Designing a minibinder against a bacterial Ig-like domain

The target is a bacterial Ig-like domain-containing protein from Planococcaceae.

Target sequence: MNYRKLIGLLMISTLSLTACIGQDPTTLEKESAFNDLPSEFQKQGAAVRISSEQETYSLPIEQIHLVIENSGSKEIGFSAAIYLEKLEEDDWYQIPYKNLGFTDAEIGIAVGETYIDEVPIDMLHYQLQEGTYRIMKSFHTGSARKMLAAEFEIE

Starting binder: MPERYTVKIKVEDKEVEIELEVLDNNKIRLKSKLPKPIPGAKYKVIIYPETPEYLSGSKDLVPPELLKNIVWNLKKLLRGPKGLEVEVKPR

Folding the sequences together gives this model.
Amino acid sequence: MNYRKLIGLLMISTLSLTACIGQDPTTLEKESAFNDLPSEFQKQGAAVRISSEQETYSLPIEQIHLVIENSGSKEIGFSAAIYLEKLEEDDWYQIPYKNLGFTDAEIGIAVGETYIDEVPIDMLHYQLQEGTYRIMKSFHTGSARKMLAAEFEIE
Amino acid sequence: MPERYTVKIKVEDKEVEIELEVLDNNKIRLKSKLPKPIPGAKYKVIIYPETPEYLSGSKDLVPPELLKNIVWNLKKLLRGPKGLEVEVKPR
């Protein structure tokens, strides 16, 4: 193999590797296990409300936060797990993470506390686009568990 | 085999050492109790790989994506600290 051919092959390989480093998928494949989800839960003195910190974001996005308010008379529990879904053609689709795994360790929010939770957008295996999204998180009090969602838009 | 990490957590004038494991599915398992979170505090965290891997041509003691995973979970468990300084050291 002559020197000129080797240089050309190396240049092509280098360009291909560089292009692949910056690309996340632009399509979603797995439908949500949930249809519509509430943004609040109240039962027997326990009450929690969630919302997206911003109703609308513009690309590029640096941070997406979930606001969690314990407005009840009991402590509310949750874990590190937090999920993002996108609305496509009237159905919700799951946005996968690259390599993120969650601890099961419990986090509690006290009565009257507001907790700000971060969506790990830099670990998503998906290129965020304009559209309708929801942040999902499961909460519990005693033995009861409830999945809640907070919707937002990317424009 | 799970990858093991010792984490030294410093906040104010206190220091606690914990152990965690990273499972094959990237799930993080705590082997110790975390210190009680201090709202608005700044934390310093030193991560020690139990079985250091010397990458050929690399100085990384922990793969970057795995480090992101560990740090994200620690931030969550420390209740979103005001600041989290992270350092990785060999044993």

All structures and binding effects here are computed by a model, and none is measured.

1. Regarding the target, the variant with leucine in place of the binder's Asn69 and tyrosine in place of its Arg79 is predicted to bind worse than the starting design, which remains the parent for the next step. Asn69 hydrogen-bonds to the target's backbone at Asn99 and Gly101, and Arg79 forms a salt bridge with the target's Glu113. Neither replacement offers the same chemistry, but the variant cannot be placed reliably and either mutation could be responsible.

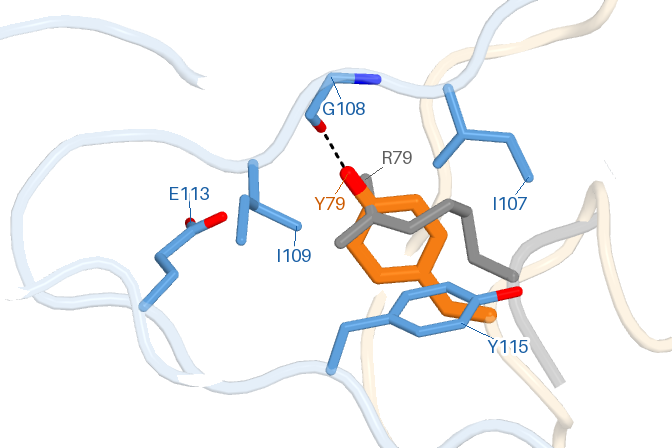
Tyrosine in place of Arg79 near the target's Glu113 and Tyr115, with the old side chain gray, the new one orange and target residues blue. Throughout, dashed lines are the polar contacts of just the one model drawn; the discussion ignores those that don't recur across predictions.

2. In our computational screen, leucine in place of Glu3 with phenylalanine in place of Trp72 is predicted to strengthen binding, and both carry forward. Position 3 makes no lasting target contact. On the binder's helix, Phe72 keeps tryptophan's contacts with the target's Leu100, Phe102 and Pro120 but gives up Ala80 and Ile82. The smaller ring may fit this hydrophobic patch more comfortably, though its effect is not isolated.

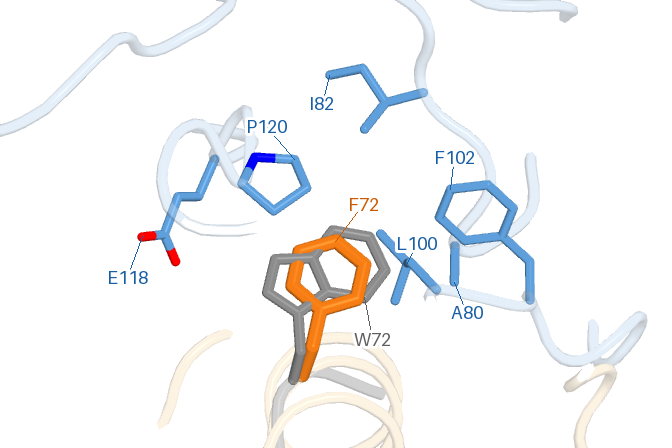
Phenylalanine in place of Trp72, among the target's Leu100, Phe102 and Pro120.

3. What glycine in place of Asn26 and proline in place of Thr51 do to predicted binding is reduce it, so the parent stays. Asn26, on the binder's third strand, rests against the target's Asn99 and hydrogen-bonds to its backbone, whereas glycine only grazes the target's Gly101. Loop position 51 has no regular target contact, making the lost side chain the likelier cause.

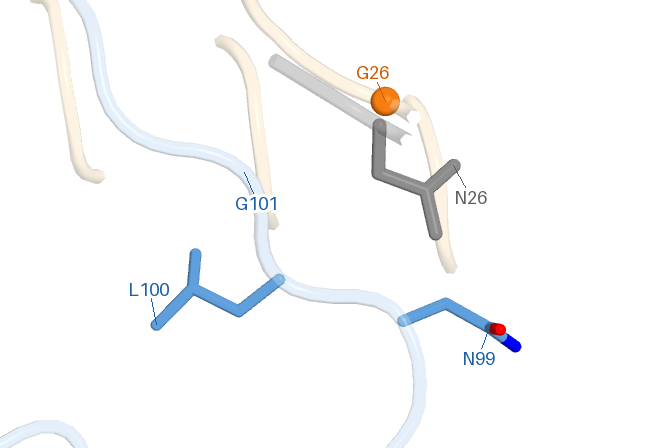
Glycine in place of Asn26, beside the target's Asn99, Leu100 and Gly101.

4. From what the model says, leucine in place of Asn73 with histidine in place of Lys76 likely diminishes binding greatly, and both are dropped. In the parent's helix, Asn73 hydrogen-bonds to the target's backbone at Gly101 and Thr103, while Lys76 pairs with the target's Asp117. Leucine's side chain cannot hydrogen-bond, and histidine is shorter than lysine and mostly uncharged. No dependable pose emerges to show which loss matters more.

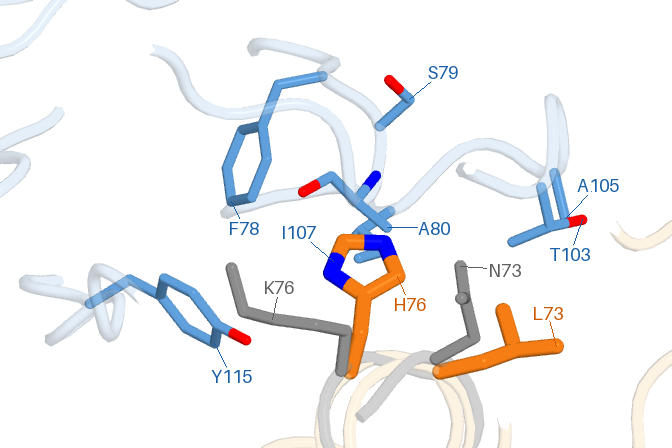
Leucine in place of Asn73 and histidine in place of Lys76, laid onto the parent's pose near the target's Ala80, Thr103 and Tyr115.

5. The variant with phenylalanine in place of Tyr5 and glutamate in place of Asp24 is predicted to be a better binder and becomes the parent. Neither position touches the target consistently. Elsewhere, the binder's Asn26 gains packing on the target's Leu100, while Asn26 and Asn69 both lose hydrogen bonds to the target's Asn99. These shifts do not clearly explain the gain.

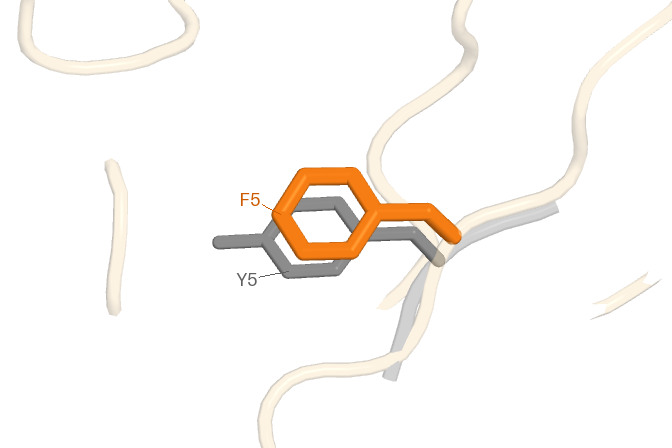
Phenylalanine in place of Tyr5, with no target residue close enough to draw.

6. In our screen, glycine in place of Asn26 with serine in place of Lys27 is predicted to weaken binding, so neither is kept. Packing by Asn26 on the target's Asn99 and Leu100 disappears, as does the salt bridge from Lys27 to the target's Asp104. Both small replacements merely brush the target. Together with step 3, this suggests that position 26 needs a side chain.

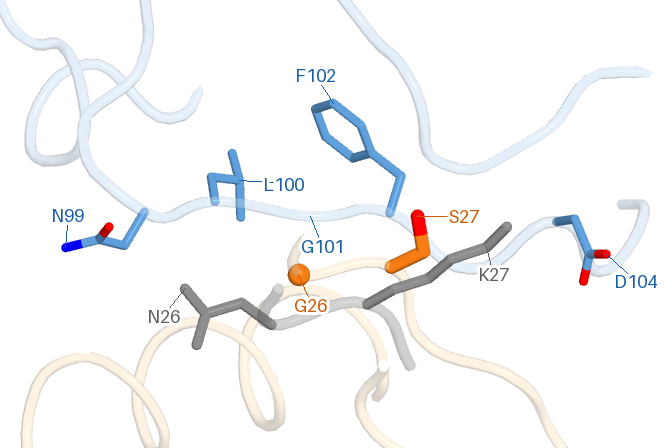
Glycine in place of Asn26 and serine in place of Lys27, near the target's Asn99, Leu100 and Asp104.

7. What tyrosine in place of Asn73 does to predicted binding is reduce it sharply, and the parent stands. The model finds no convincing placement for the variant. This single mutation shows that position 73 is sensitive in itself: a large ring probably cannot fit where the small amide bonds to the target's Gly101 and Thr103.

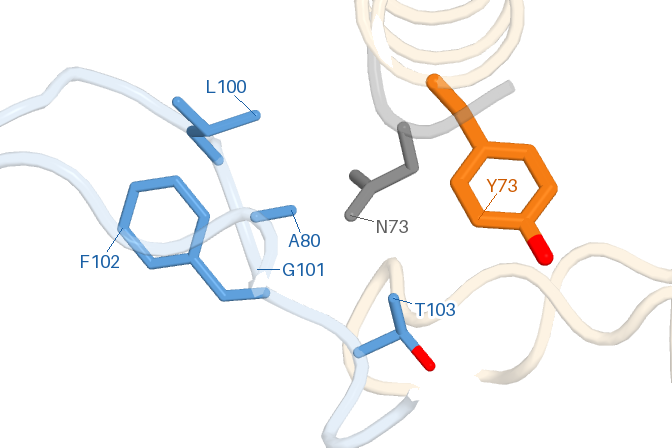
Tyrosine in place of Asn73, near the target's Gly101, Phe102 and Thr103.

8. According to the model, phenylalanine in place of Asn69 with phenylalanine in place of Leu77 likely diminishes binding greatly, and the pair is discarded. In the parent's helix, Asn69 bonds to the target's Gly101 backbone and Leu77 lies against the target's Thr103. Either ring might crowd this target loop, but the pose is too uncertain to tell.

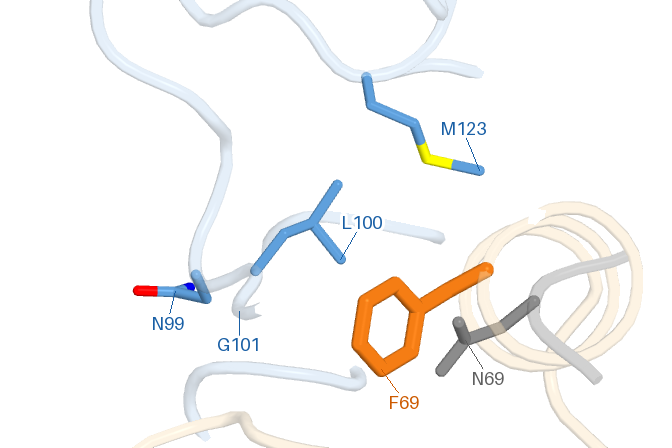
Phenylalanine in place of Asn69, near the target's Leu100 and Gly101.

9. The variant with arginine in place of Lys68 and aspartate in place of Asn73 is predicted to bind far worse than the parent and is set aside. Arg68 gains a salt bridge with the target's Asp122, but Asp73 and the unchanged Asn69 both lose hydrogen bonds to the target's Gly101. Aspartate has asparagine's shape without its hydrogen-bond donor, so it plausibly suits this stretch of backbone poorly. A new salt bridge does not guarantee a better design.

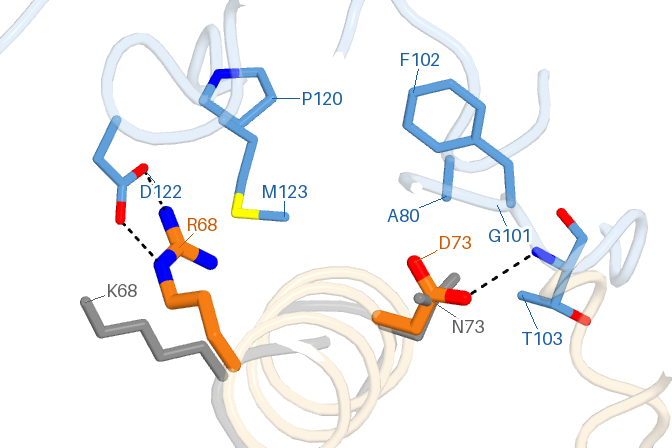
Arginine in place of Lys68 and aspartate in place of Asn73, near the target's Gly101, Thr103 and Asp122.

10. In our screen, tyrosine in place of Asn69 is predicted to weaken binding severely, so asparagine stays. As with leucine and phenylalanine here, no trustworthy pose is found, but this time no second mutation is involved. The site against the target's Leu100 and Gly101 appears to need a compact polar group.

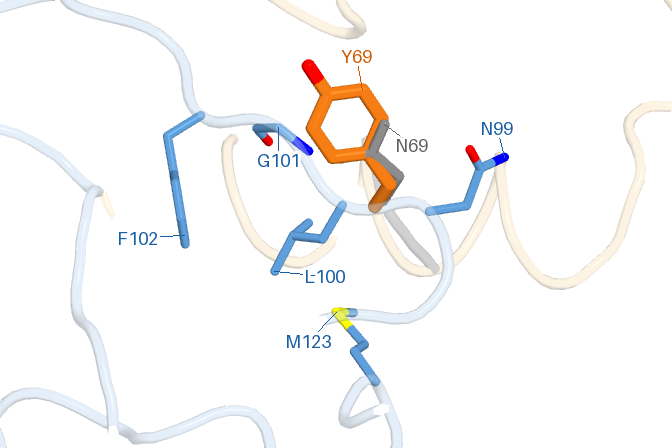
Tyrosine in place of Asn69, beside the target's Asn99, Leu100 and Gly101.

11. What asparagine in place of Lys27 does to predicted binding is improve it, and this variant becomes the parent. The strand residue trades its salt bridge with the target's Asp104 for a hydrogen bond to the target's Phe102 backbone. A short amide fastened to the main chain may hold more firmly than a charge pair on a long, flexible side chain.

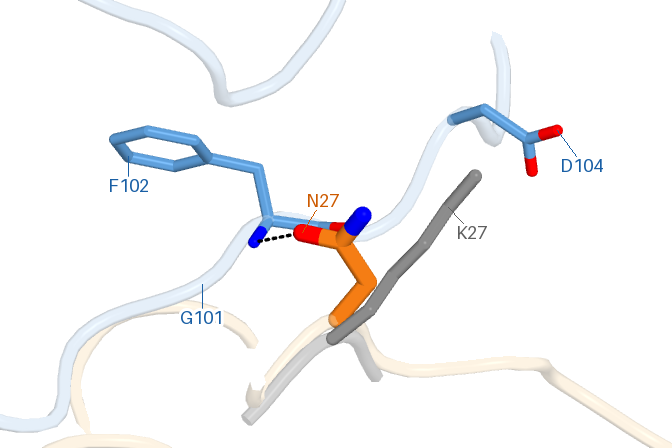
Asparagine in place of Lys27, near the target's Phe102 and Asp104.

12. From what the model says, valine in place of Ile28 with tyrosine in place of Arg79 likely diminishes binding, and neither is retained. Val28 preserves the strand's contacts with the target's Phe102 and Thr103. In the loop after the helix, Tyr79 still reaches the target's Gly108 and Tyr115 but loses the salt bridge to Glu113. The missing positive charge is the more evident explanation, though valine may contribute.

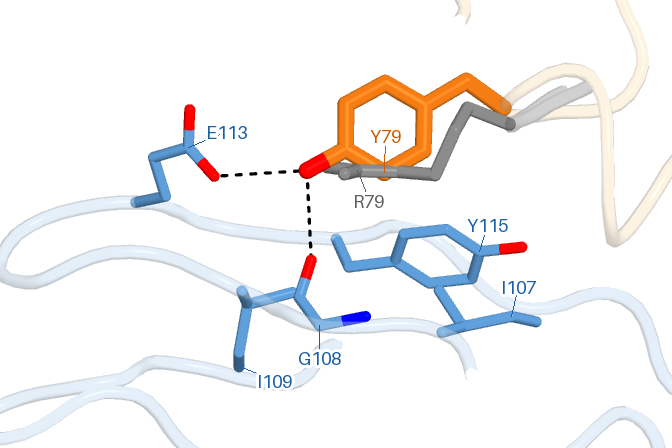
Tyrosine in place of Arg79, near the target's Gly108, Glu113 and Tyr115.

13. The variant with tryptophan in place of Ile28 and aspartate in place of Glu65 is predicted to be a far worse binder, leaving the parent unchanged. Position 28 loses its backbone-to-backbone hydrogen bond with the target's Phe102, perhaps because the bulky ring displaces the strand. On the helix, the shorter Asp65 scarcely reaches the target's Asn99, against which glutamate packs. Either loss could matter.

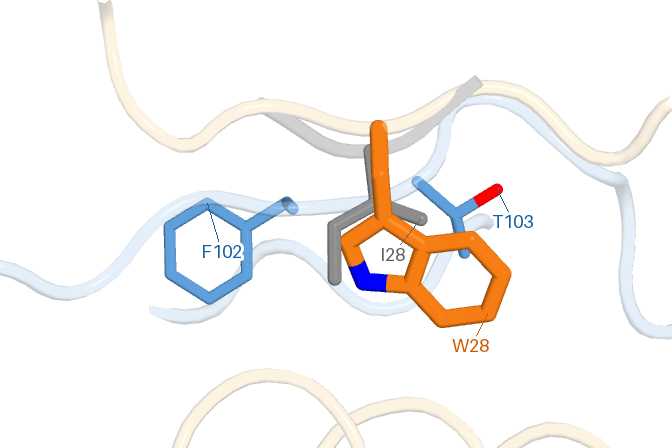
Tryptophan in place of Ile28, beside the target's Phe102 and Thr103.

14. In our screen, isoleucine in place of Leu77 with lysine in place of Arg79 is predicted to strengthen binding, and both join the parent. Ile77 rests on the target's Thr103, as leucine does. Lys79 keeps arginine's contacts with the target's Gly108, Glu113 and Tyr115 and adds packing on Ile107. Retaining the charge while adding a hydrophobic contact may help, but the credit cannot be divided.

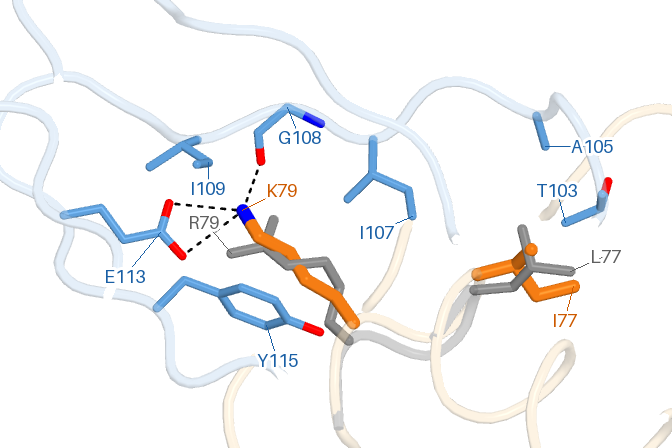
Isoleucine in place of Leu77 and lysine in place of Arg79, near the target's Thr103, Ile107, Glu113 and Tyr115.

15. What histidine in place of Asn69 does to predicted binding is reduce it greatly, so it is not adopted. Histidine keeps the hydrogen bond to the target's Gly101, yet the binder's Asn26 and Glu65 lose packing on the target's Leu100 and Asn99, respectively. Hydrogen bonding alone seems insufficient here, and the larger ring may disturb its neighbors.

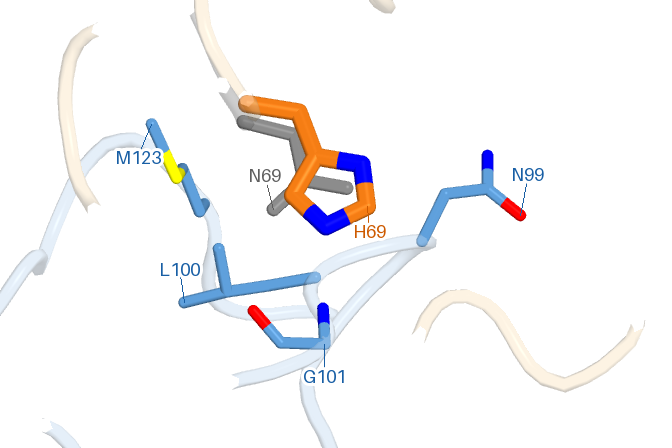
Histidine in place of Asn69, near the target's Asn99, Leu100 and Gly101.

16. According to the model, phenylalanine in place of Lys68 likely diminishes binding, and lysine stays. The ring keeps this helix position's contact with the target's Met123 and adds one with Leu100, so the contacts do not explain the decline. A positive charge may simply be preferable near the target's Asp122.

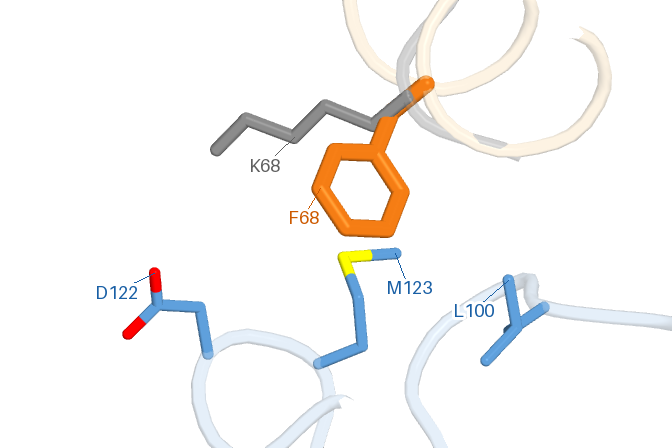
Phenylalanine in place of Lys68, near the target's Leu100, Asp122 and Met123.

17. The variant with isoleucine in place of Phe72 is predicted to bind about as well as the parent, which keeps phenylalanine. Isoleucine still packs against the target's Leu100 and Pro120, and exchanges Phe102 for Met123. This patch apparently accepts a hydrophobic side chain with or without a ring.

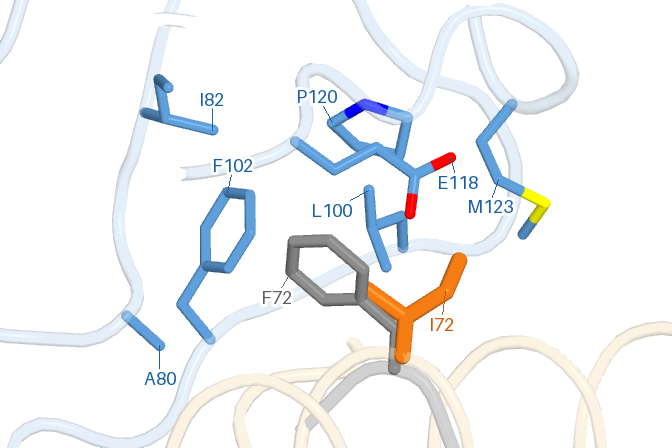
Isoleucine in place of Phe72, among the target's Leu100, Phe102, Pro120 and Met123.

18. In our screen, serine in place of Pro2 with serine in place of Asn27 is predicted to weaken binding, and both are dropped. Position 2 has no persistent target contact. Ser27 loses the hydrogen bond to the target's Phe102, probably because it is too short, which agrees with the value of asparagine in step 11.

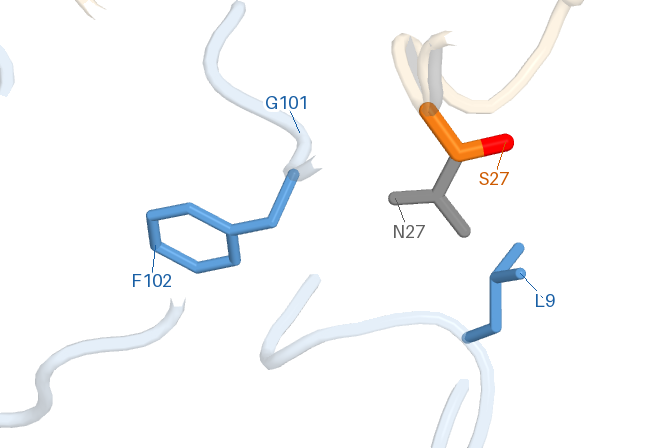
Serine in place of Asn27 near the target's Gly101 and Phe102, with the old binder laid onto the new pose.

The best design overall comes from step 14 and carries Leu3, Phe5, Glu24, Asn27, Phe72, Ile77 and Lys79. It is predicted to bind far better than the starting design, with a confidently modelled interface.

Final binder: MPLRFTVKIKVEDKEVEIELEVLENNNIRLKSKLPKPIPGAKYKVIIYPETPEYLSGSKDLVPPELLKNIVFNLKKILKGPKGLEVEVKPR

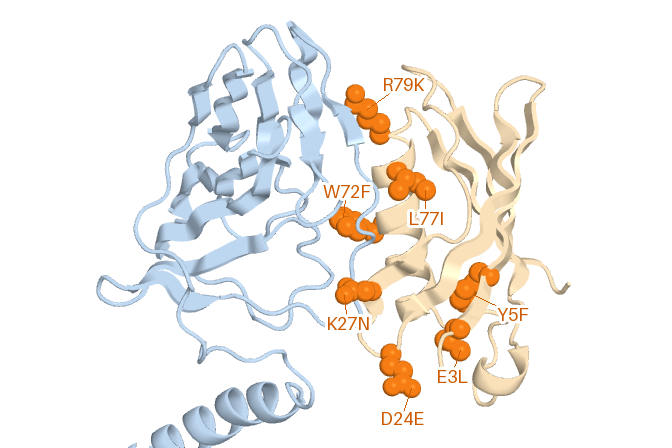
The final complex, with the target pale blue, the binder pale orange and side chains that differ from the start shown as orange spheres.

The predictions favor a binder that grips the backbone of the target's loop from Asn99 to Thr103. Asparagines at binder positions 27, 69 and 73 supply hydrogen bonds, Ile28 pairs with the target's main chain, and Asn26 and Glu65 pack alongside. Binder position 72 suits phenylalanine or isoleucine against the target's Leu100 and Pro120, and position 77 an aliphatic side chain against its Thr103. Lysines at 76 and 79 meet the target's Asp117 and Glu113, while Lys68 rests on its Met123.

The predictions argue most clearly against rings at binder positions 69 and 73, and also against phenylalanine at 68. Paired mutations add less certain warnings against leucine at 69 or 73, aspartate at 73, glycine at 26, serine at 27, tryptophan at 28, and giving up the positive charge at 76 or 79.